Designing a minibinder for a putative pentatricopeptide protein

The target is a putative pentatricopeptide protein from Rosaceae, possibly a single domain of it. Its site is a largely helical surface that mixes nonpolar and charged side chains.

Target sequence: MQELKIHPTEETFTCMINVYSSLGMFRNITFLWGDMKRNMDNGNLVVSRDLYEYLLLNFVRGGYFERVMEVINYMKEHSMFADKWMYRSEFLKLHKNLYRNLKASEARTYAQRKRLEYVQAFRKWVGID

The starting design is a helical minibinder of 73 residues: NLENVTEEEHENLTPEQREERSRLRLERADREGEAAVAAAGGEEEAEAIRDAYMEELRARYSPEEILELELLA

Predicted structure:
């Protein structure tokens, strides 16, 4: 791939995200997102609103709230709206206990405190808090 | 079509329409994911594709760069 200067397309990333999403491999999607950012920086990839929203969905489902807030910021920089209703609903369905537990007592490591910060930022963005 | 609305159209949806739109979008995402696994040749082949991609990343990037991708991504 590198020797032929063939660059992944939006469709390439979408297909890979579809596979990882169906298998519940959300961590692998964070690596794809990193690779997407590198390709966007090099001018080799343009990401549509639909793909950004698909990334958001997967990162919310996987509980990667730092990535969620990062993608939201990318969408804002491109003047793209996001359907907050769906992400709010998915959060309440999948992660209500996560927030409660982090808030209650056990978010005391650095990693847990950072996770709480991003969950709180997400909750504010979708209008829960 | 509730799935494909403009921002203005979205702002005018009733709560019931917003919930139905969300349901349709979630169903489509799940359906496309299942189709992608099937197109890859099933779960074993899809996992092999993941493993091959991870090996390619390790060939292109240092362990530090891979950690950076995970932390920043």
């Amino acid at each position: 791939m590198q020797e032929l200067k063939i660059h992944p397309t939006e469709e390439t990333f979408t297909c890979m995200i579809n596979v990882y999403s169906s298998l519940g491999m959300f961590r692998n999607i964070t690596f794809l997102w990193g690779d997407m950012k590198r390709n966007m920086d090099n001018g080799n990839l343009v990401v549509s609103r639909d793909l950004y929203e698909y990334l958001l969905l997967n990162f919310v489902r996987g509980g990667y709230f730092e990535r969620v807030m990062e993608v939201i910021n990318y969408m804002k920089e491109h003047s793209m709206f996001a359907d907050k209703w769906m992400y709010r609903s998915e959060f309440l369905k999948l992660h209500k206990n996560l927030y409660r537990n982090l808030k209650a007592s056990e978010a005391r490591t650095y990693a847990q405190r950072k996770r709480l910060e991003y969950v709180q930022a997400f909750r504010k963005w979708v209008g829960i808090d | 079509n509730l799935e494909n609305v403009t921002e203005e159209e979205h702002e005018n949806l009733t709560p019931e329409q917003r919930e139905e739109r969300s349901r349709l979008r979630l169903e489509r995402a799940d359906r496309e994911g299942e189709a992608a696994v099937a197109a890859a040749g099933g779960e074993e082949e899809a996992e092999a594709i993941r493993d091959a991609y991870m090996e390619e990343l390790r060939a292109r990037y240092s362990p530090e760069e891979i950690l950076e991708l995970e932390l920043l991504a």

The structures and binding effects described here are predicted by computation, not measured in a laboratory. Each variant is made from, and compared with, the best design so far, called the template. All substitutions are in the binder.

Is it true that Y53E would leave binding unaffected? No, binding is predicted to drop. In helix 3, Y53 rests against the target's M16 and L32 and hydrogen bonds to its D35. The variant has no reliable pose, but glutamate probably fails by removing the ring and bringing a negative charge toward D35.

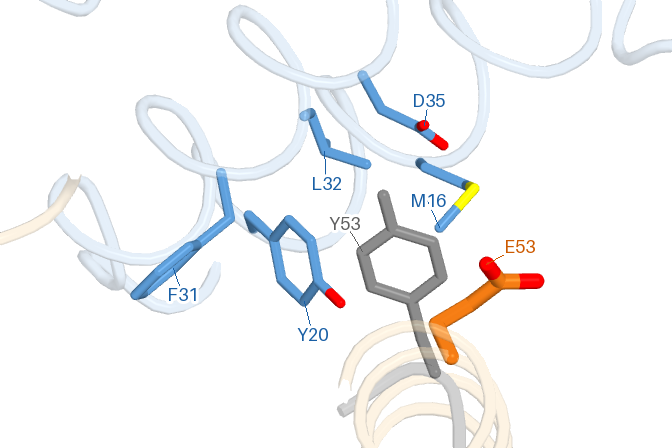
Y53E overlaid on the template's pose near target M16, F31, L32 and D35, with the old side chain gray, the new one orange and target residues blue. Here and below, any dashes link polar atoms that lie close in one sampled model; the text follows the consensus of the predictions, so the two can differ.

If E7R and Y61D were made, would binding suffer? Yes, it is expected to. E7, in helix 1, touches the target's F81, while the loop residue Y61 hydrogen bonds to target D35 and leans on R38. No dependable pose emerges. Aspartate may be repelled by D35, though either substitution could be responsible.

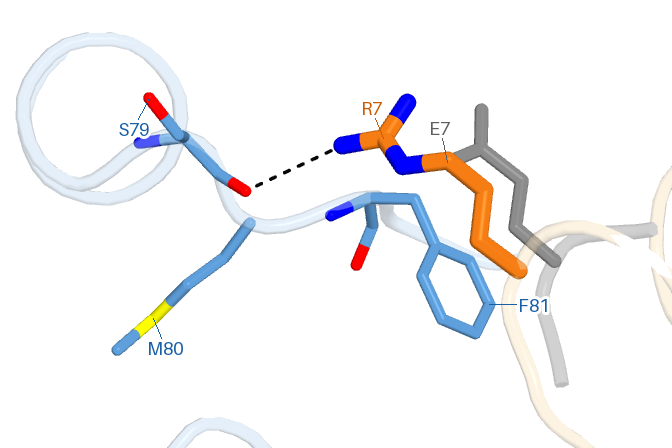
E7R beside target S79, M80 and F81.

Will the target be bound less tightly after T6L? Yes, less tightly in the prediction. T6 sits in a loop and only grazes the target's F81, yet the variant cannot be placed with confidence. So faint a contact does not explain the loss.

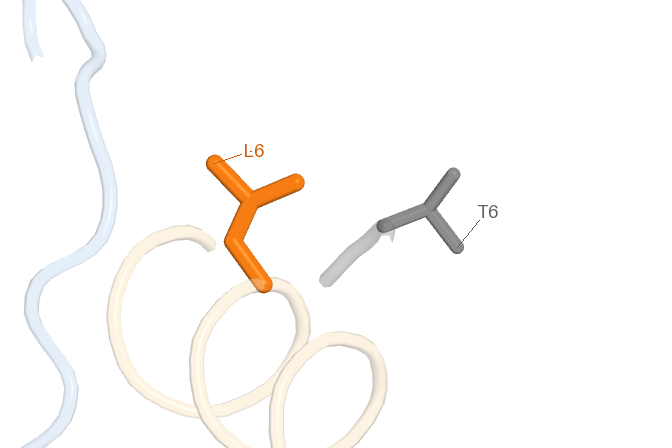
T6L overlaid on the template's pose, with no target residue close enough to draw.

Would L57I with L71G leave binding unaffected? No, predicted binding rises, and both are carried into the template. In helix 3, I57 settles against the target's F31, which leucine only brushed. In the tail, G71 gives up leucine's backbone hydrogen bond to target R67. The binder's Y53 also reaches F31, and its Y61 gains a hydrogen bond to target R38. A snugger fit around F31 may be the benefit, but neither substitution can be credited alone.

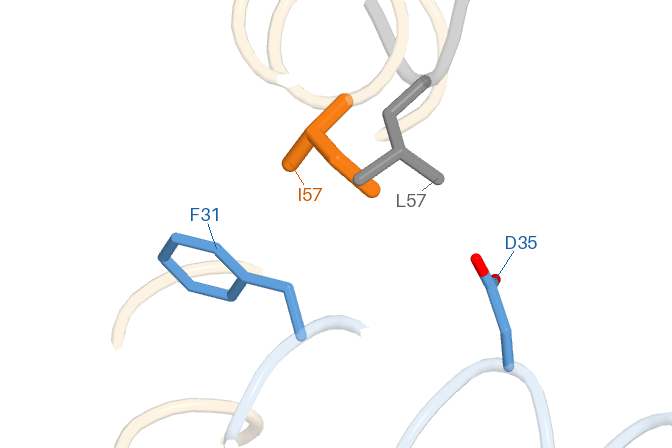
L57I beside target F31 and D35.

If R25M and L72V were made, would binding suffer? No, computed binding holds about steady, and the template is unchanged. In helix 2, M25 keeps arginine's contact with the target's M86 but loses its salt bridges to E53 and D83. In the tail, V72 retains a backbone hydrogen bond to target E66 and contact with K114, and adds R115 and Y118. Gain and loss may cancel, or both may be minor.

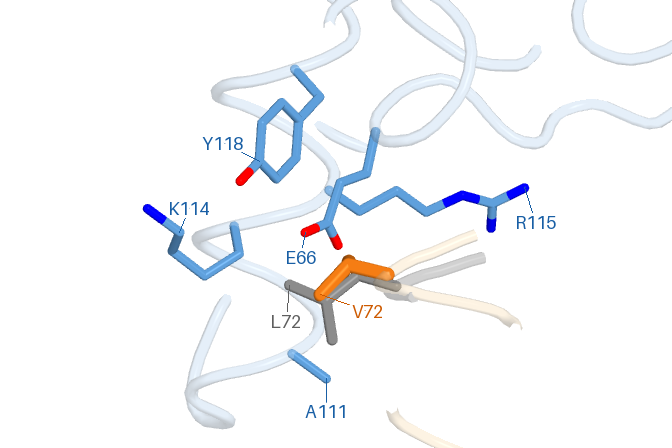
L72V among target E66, A111, K114, R115 and Y118.

Will the target be bound less tightly after Y53M and E70P? Yes, far less tightly by prediction, with no trustworthy pose. Methionine cannot reproduce the hydrogen bonds from Y53 to the target's D35 and F31 backbone. Proline removes the salt bridge from E70 to target R27 and may distort helix 4. The blame cannot be divided, although Y53E also points to a need for tyrosine.

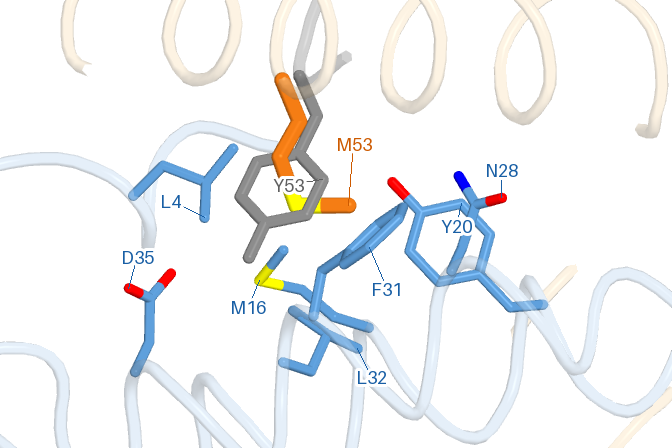
Y53M overlaid on the template's pose near target M16, F31, L32 and D35.

Is it true that E19L would leave binding unaffected? No, predicted binding drops sharply, and the pose becomes uncertain. E19, in helix 2, hydrogen bonds to the target's W85. Leucine cannot accept a bond from the tryptophan's ring NH, which suggests that this spot needs an acceptor more than a nonpolar neighbor.

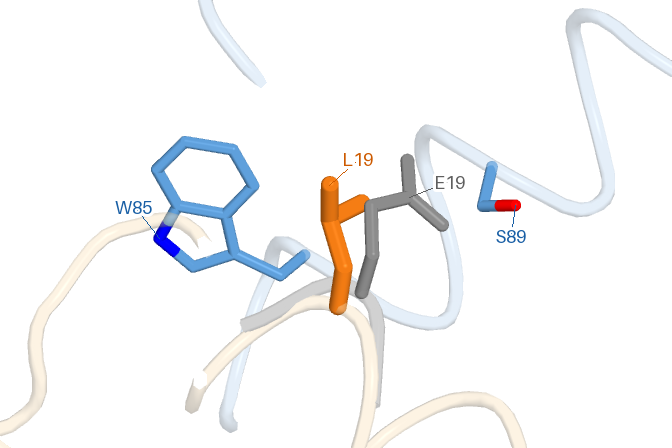
E19L beside target W85 and S89.

If G71M were made, would binding suffer? Yes, modelled binding weakens. Glycine skims the target's E66 and R67, and methionine merely skims R67. Elsewhere, binder Y53 loses its packing against target F31, and Y61 its hydrogen bond to R38. Both contacts arrived with L57I and L71G, so glycine's flexibility may help the surrounding binder settle.

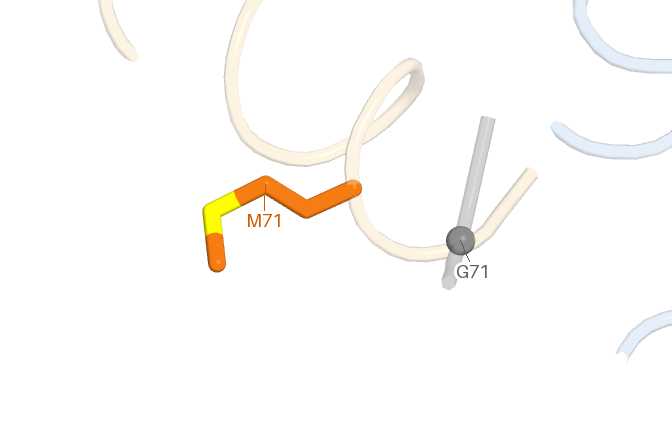
G71M with the old binder overlaid on the new pose and no target residue close enough to draw.

Will the target be bound less tightly after L26E and L72E? Yes, the predicted loss is large, and no convincing pose is found. L26, in helix 2, nestles against the target's L57, M86 and E90, while L72 lies against its K114. Burying a negative charge beside E90 is a plausible cause, but the tail glutamate, near target E66, may contribute.

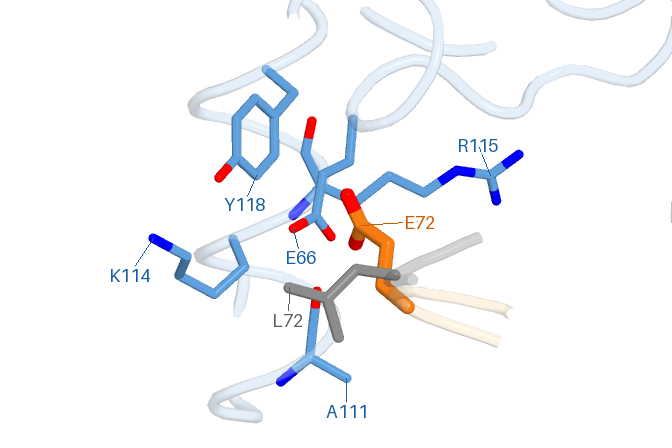
L72E among target E66, A111, K114, R115 and Y118.

Would L26H with L72W leave binding unaffected? No, binding is expected to fall. H26 keeps the target's M86 and hydrogen bonds to E90, but loses L57. Nearby, binder E19 loses its bond to target W85, and S22 its contact with M86. W72 spreads across the target's Y110, A111, K114 and Y118. A poorer fit along helix 2 may outweigh this extra surface, though the substitutions are not tested separately.

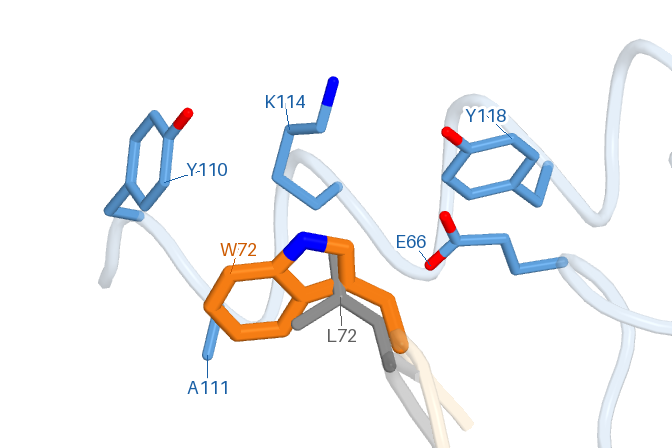
L72W among target E66, Y110, A111, K114 and Y118.

If G33D and E34K were made, would binding suffer? Yes, according to the prediction. Both helix 2 positions start with only glancing contacts. D33 makes hydrogen bonds to the target's N18, S21 and Y54, while K34 finds no lasting partner. The new bonds leave the decline unexplained, unless stripping water from aspartate costs more than they return.

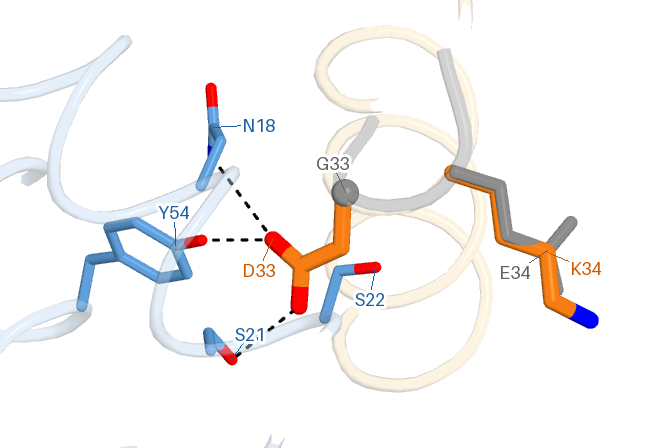
G33D and E34K near target N18, S21, S22 and Y54.

Will the target be bound less tightly after H10Y and R18H? No, it is predicted to be bound more tightly, and both join the template. In helix 1, Y10 preserves histidine's contacts with the target's F81 and D83 and adds hydrogen bonds to the backbone of K84 and W85. In helix 2, H18 lies against W85 as arginine did. Tyrosine's longer reach is an appealing explanation, but H18 may share the credit.

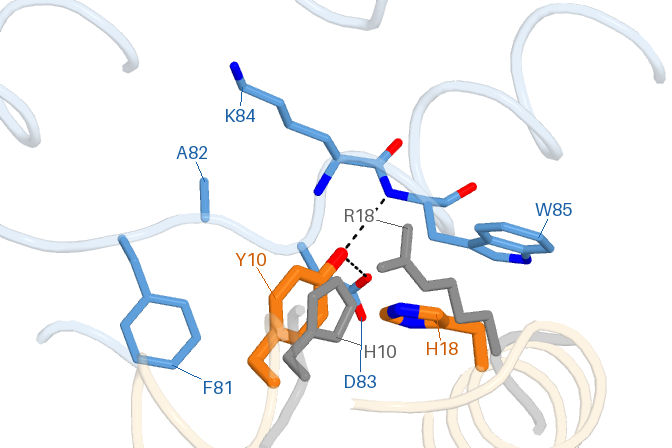
H10Y and R18H beside target F81, D83, K84 and W85.

Is it true that H18M and Y61T would leave binding unaffected? No, computed binding drops. M18 still meets the target's W85, but T61 trades tyrosine's packing and hydrogen bond at target R38 for contact with F31. In helix 3, M54 gains contacts while E43 and R50 lose some. The shorter threonine may let this helix shift unfavorably, though M18 is not ruled out.

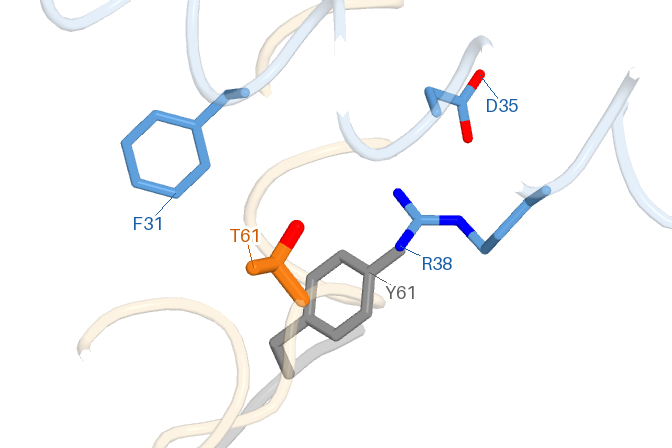
Y61T near target F31, D35 and R38.

If L69F were made, would binding suffer? No, predicted binding improves greatly, and this variant becomes the template. In helix 4, leucine touches the target's F31 and bonds through its backbone to R67. Phenylalanine does the same and extends over G34 and R38. Glycine has no side chain, so G34 probably leaves a hollow that the ring fills well. The binder's I57 and Y53 give up contact with F31, while I57 and Y61 engage target D35.

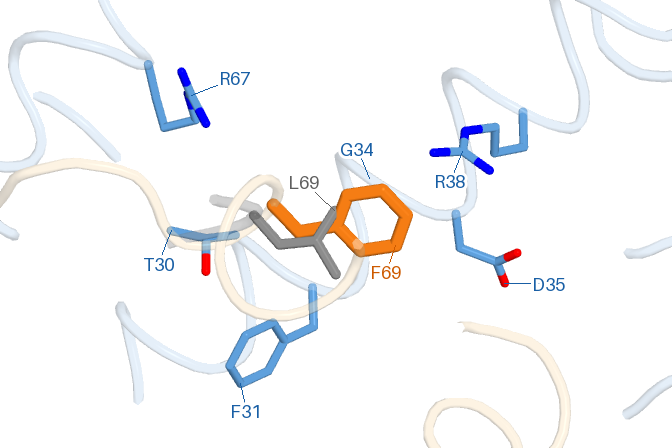
L69F among target F31, G34, D35, R38 and R67.

Will the target be bound less tightly after E65D? No, about equally tightly in the prediction, so the template keeps E65. The shorter aspartate in helix 4 stops resting against the target's R38 but retains the salt bridge, suggesting that charge matters more here than length.

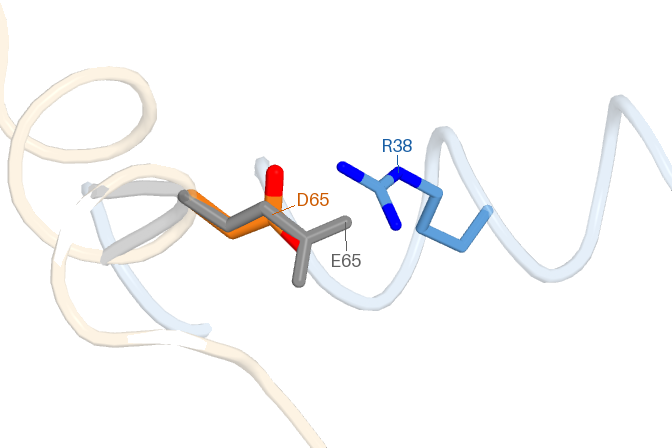
E65D beside target R38.

Would E19R with Y61D leave binding unaffected? No, binding is predicted to fall steeply. R19 loses glutamate's hydrogen bond and hardly reaches the target's W85, consistent with the need for an acceptor suggested by E19L. D61 forms a salt bridge with target R38 but loses tyrosine's bond to D35. Binder E65 loses its own bridge to R38, and the backbones of E68 and F69 release target R67. Both substitutions may contribute.

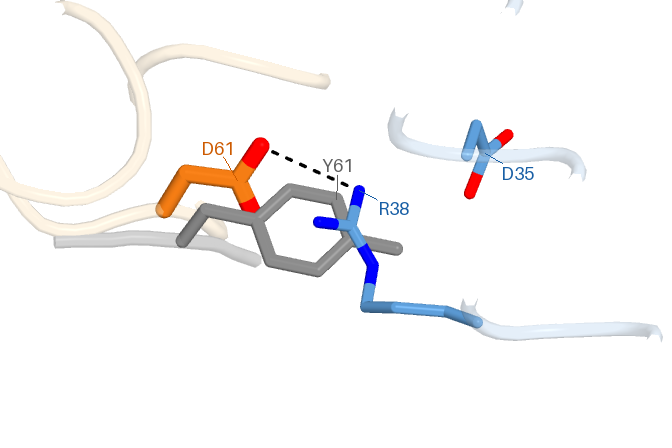
Y61D beside target D35 and R38.

The best design overall carries H10Y, R18H, L57I, L69F and L71G. It is predicted to bind far better than the start, with a confidently modelled interface.

Final sequence: NLENVTEEEYENLTPEQHEERSRLRLERADREGEAAVAAAGGEEEAEAIRDAYMEEIRARYSPEEILEFEGLA

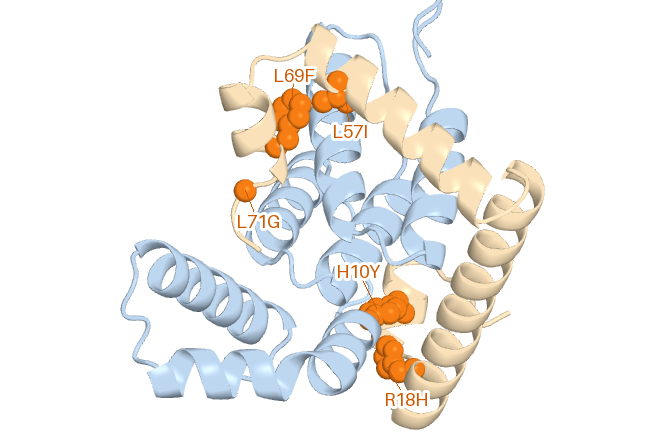
The final complex, with the target pale blue, the binder pale orange and the side chains that differ from the start as orange spheres.

The predictions favor aromatic side chains around the target's F31, G34, D35 and R38. The clearest cases are binder F69, covering the surface at G34, and Y53, combining nonpolar contact with a hydrogen bond to D35. Y61 also appears useful, although it is only ever replaced alongside another residue. Either acid suits binder position 65, opposite R38.

Around the target's D83, W85 and M86, the predictions favor a hydrogen bond acceptor at binder position 19 and, less certainly, leucine at 26 and tyrosine at 10 paired with histidine at 18. In the tail, glycine is preferred to methionine at 71, and near the other end threonine is preferred to leucine at 6. The changes to avoid are acids in place of the binder's Y53, Y61 or L26, loss of the acceptor facing W85, and added contacts that come at the expense of this core interface.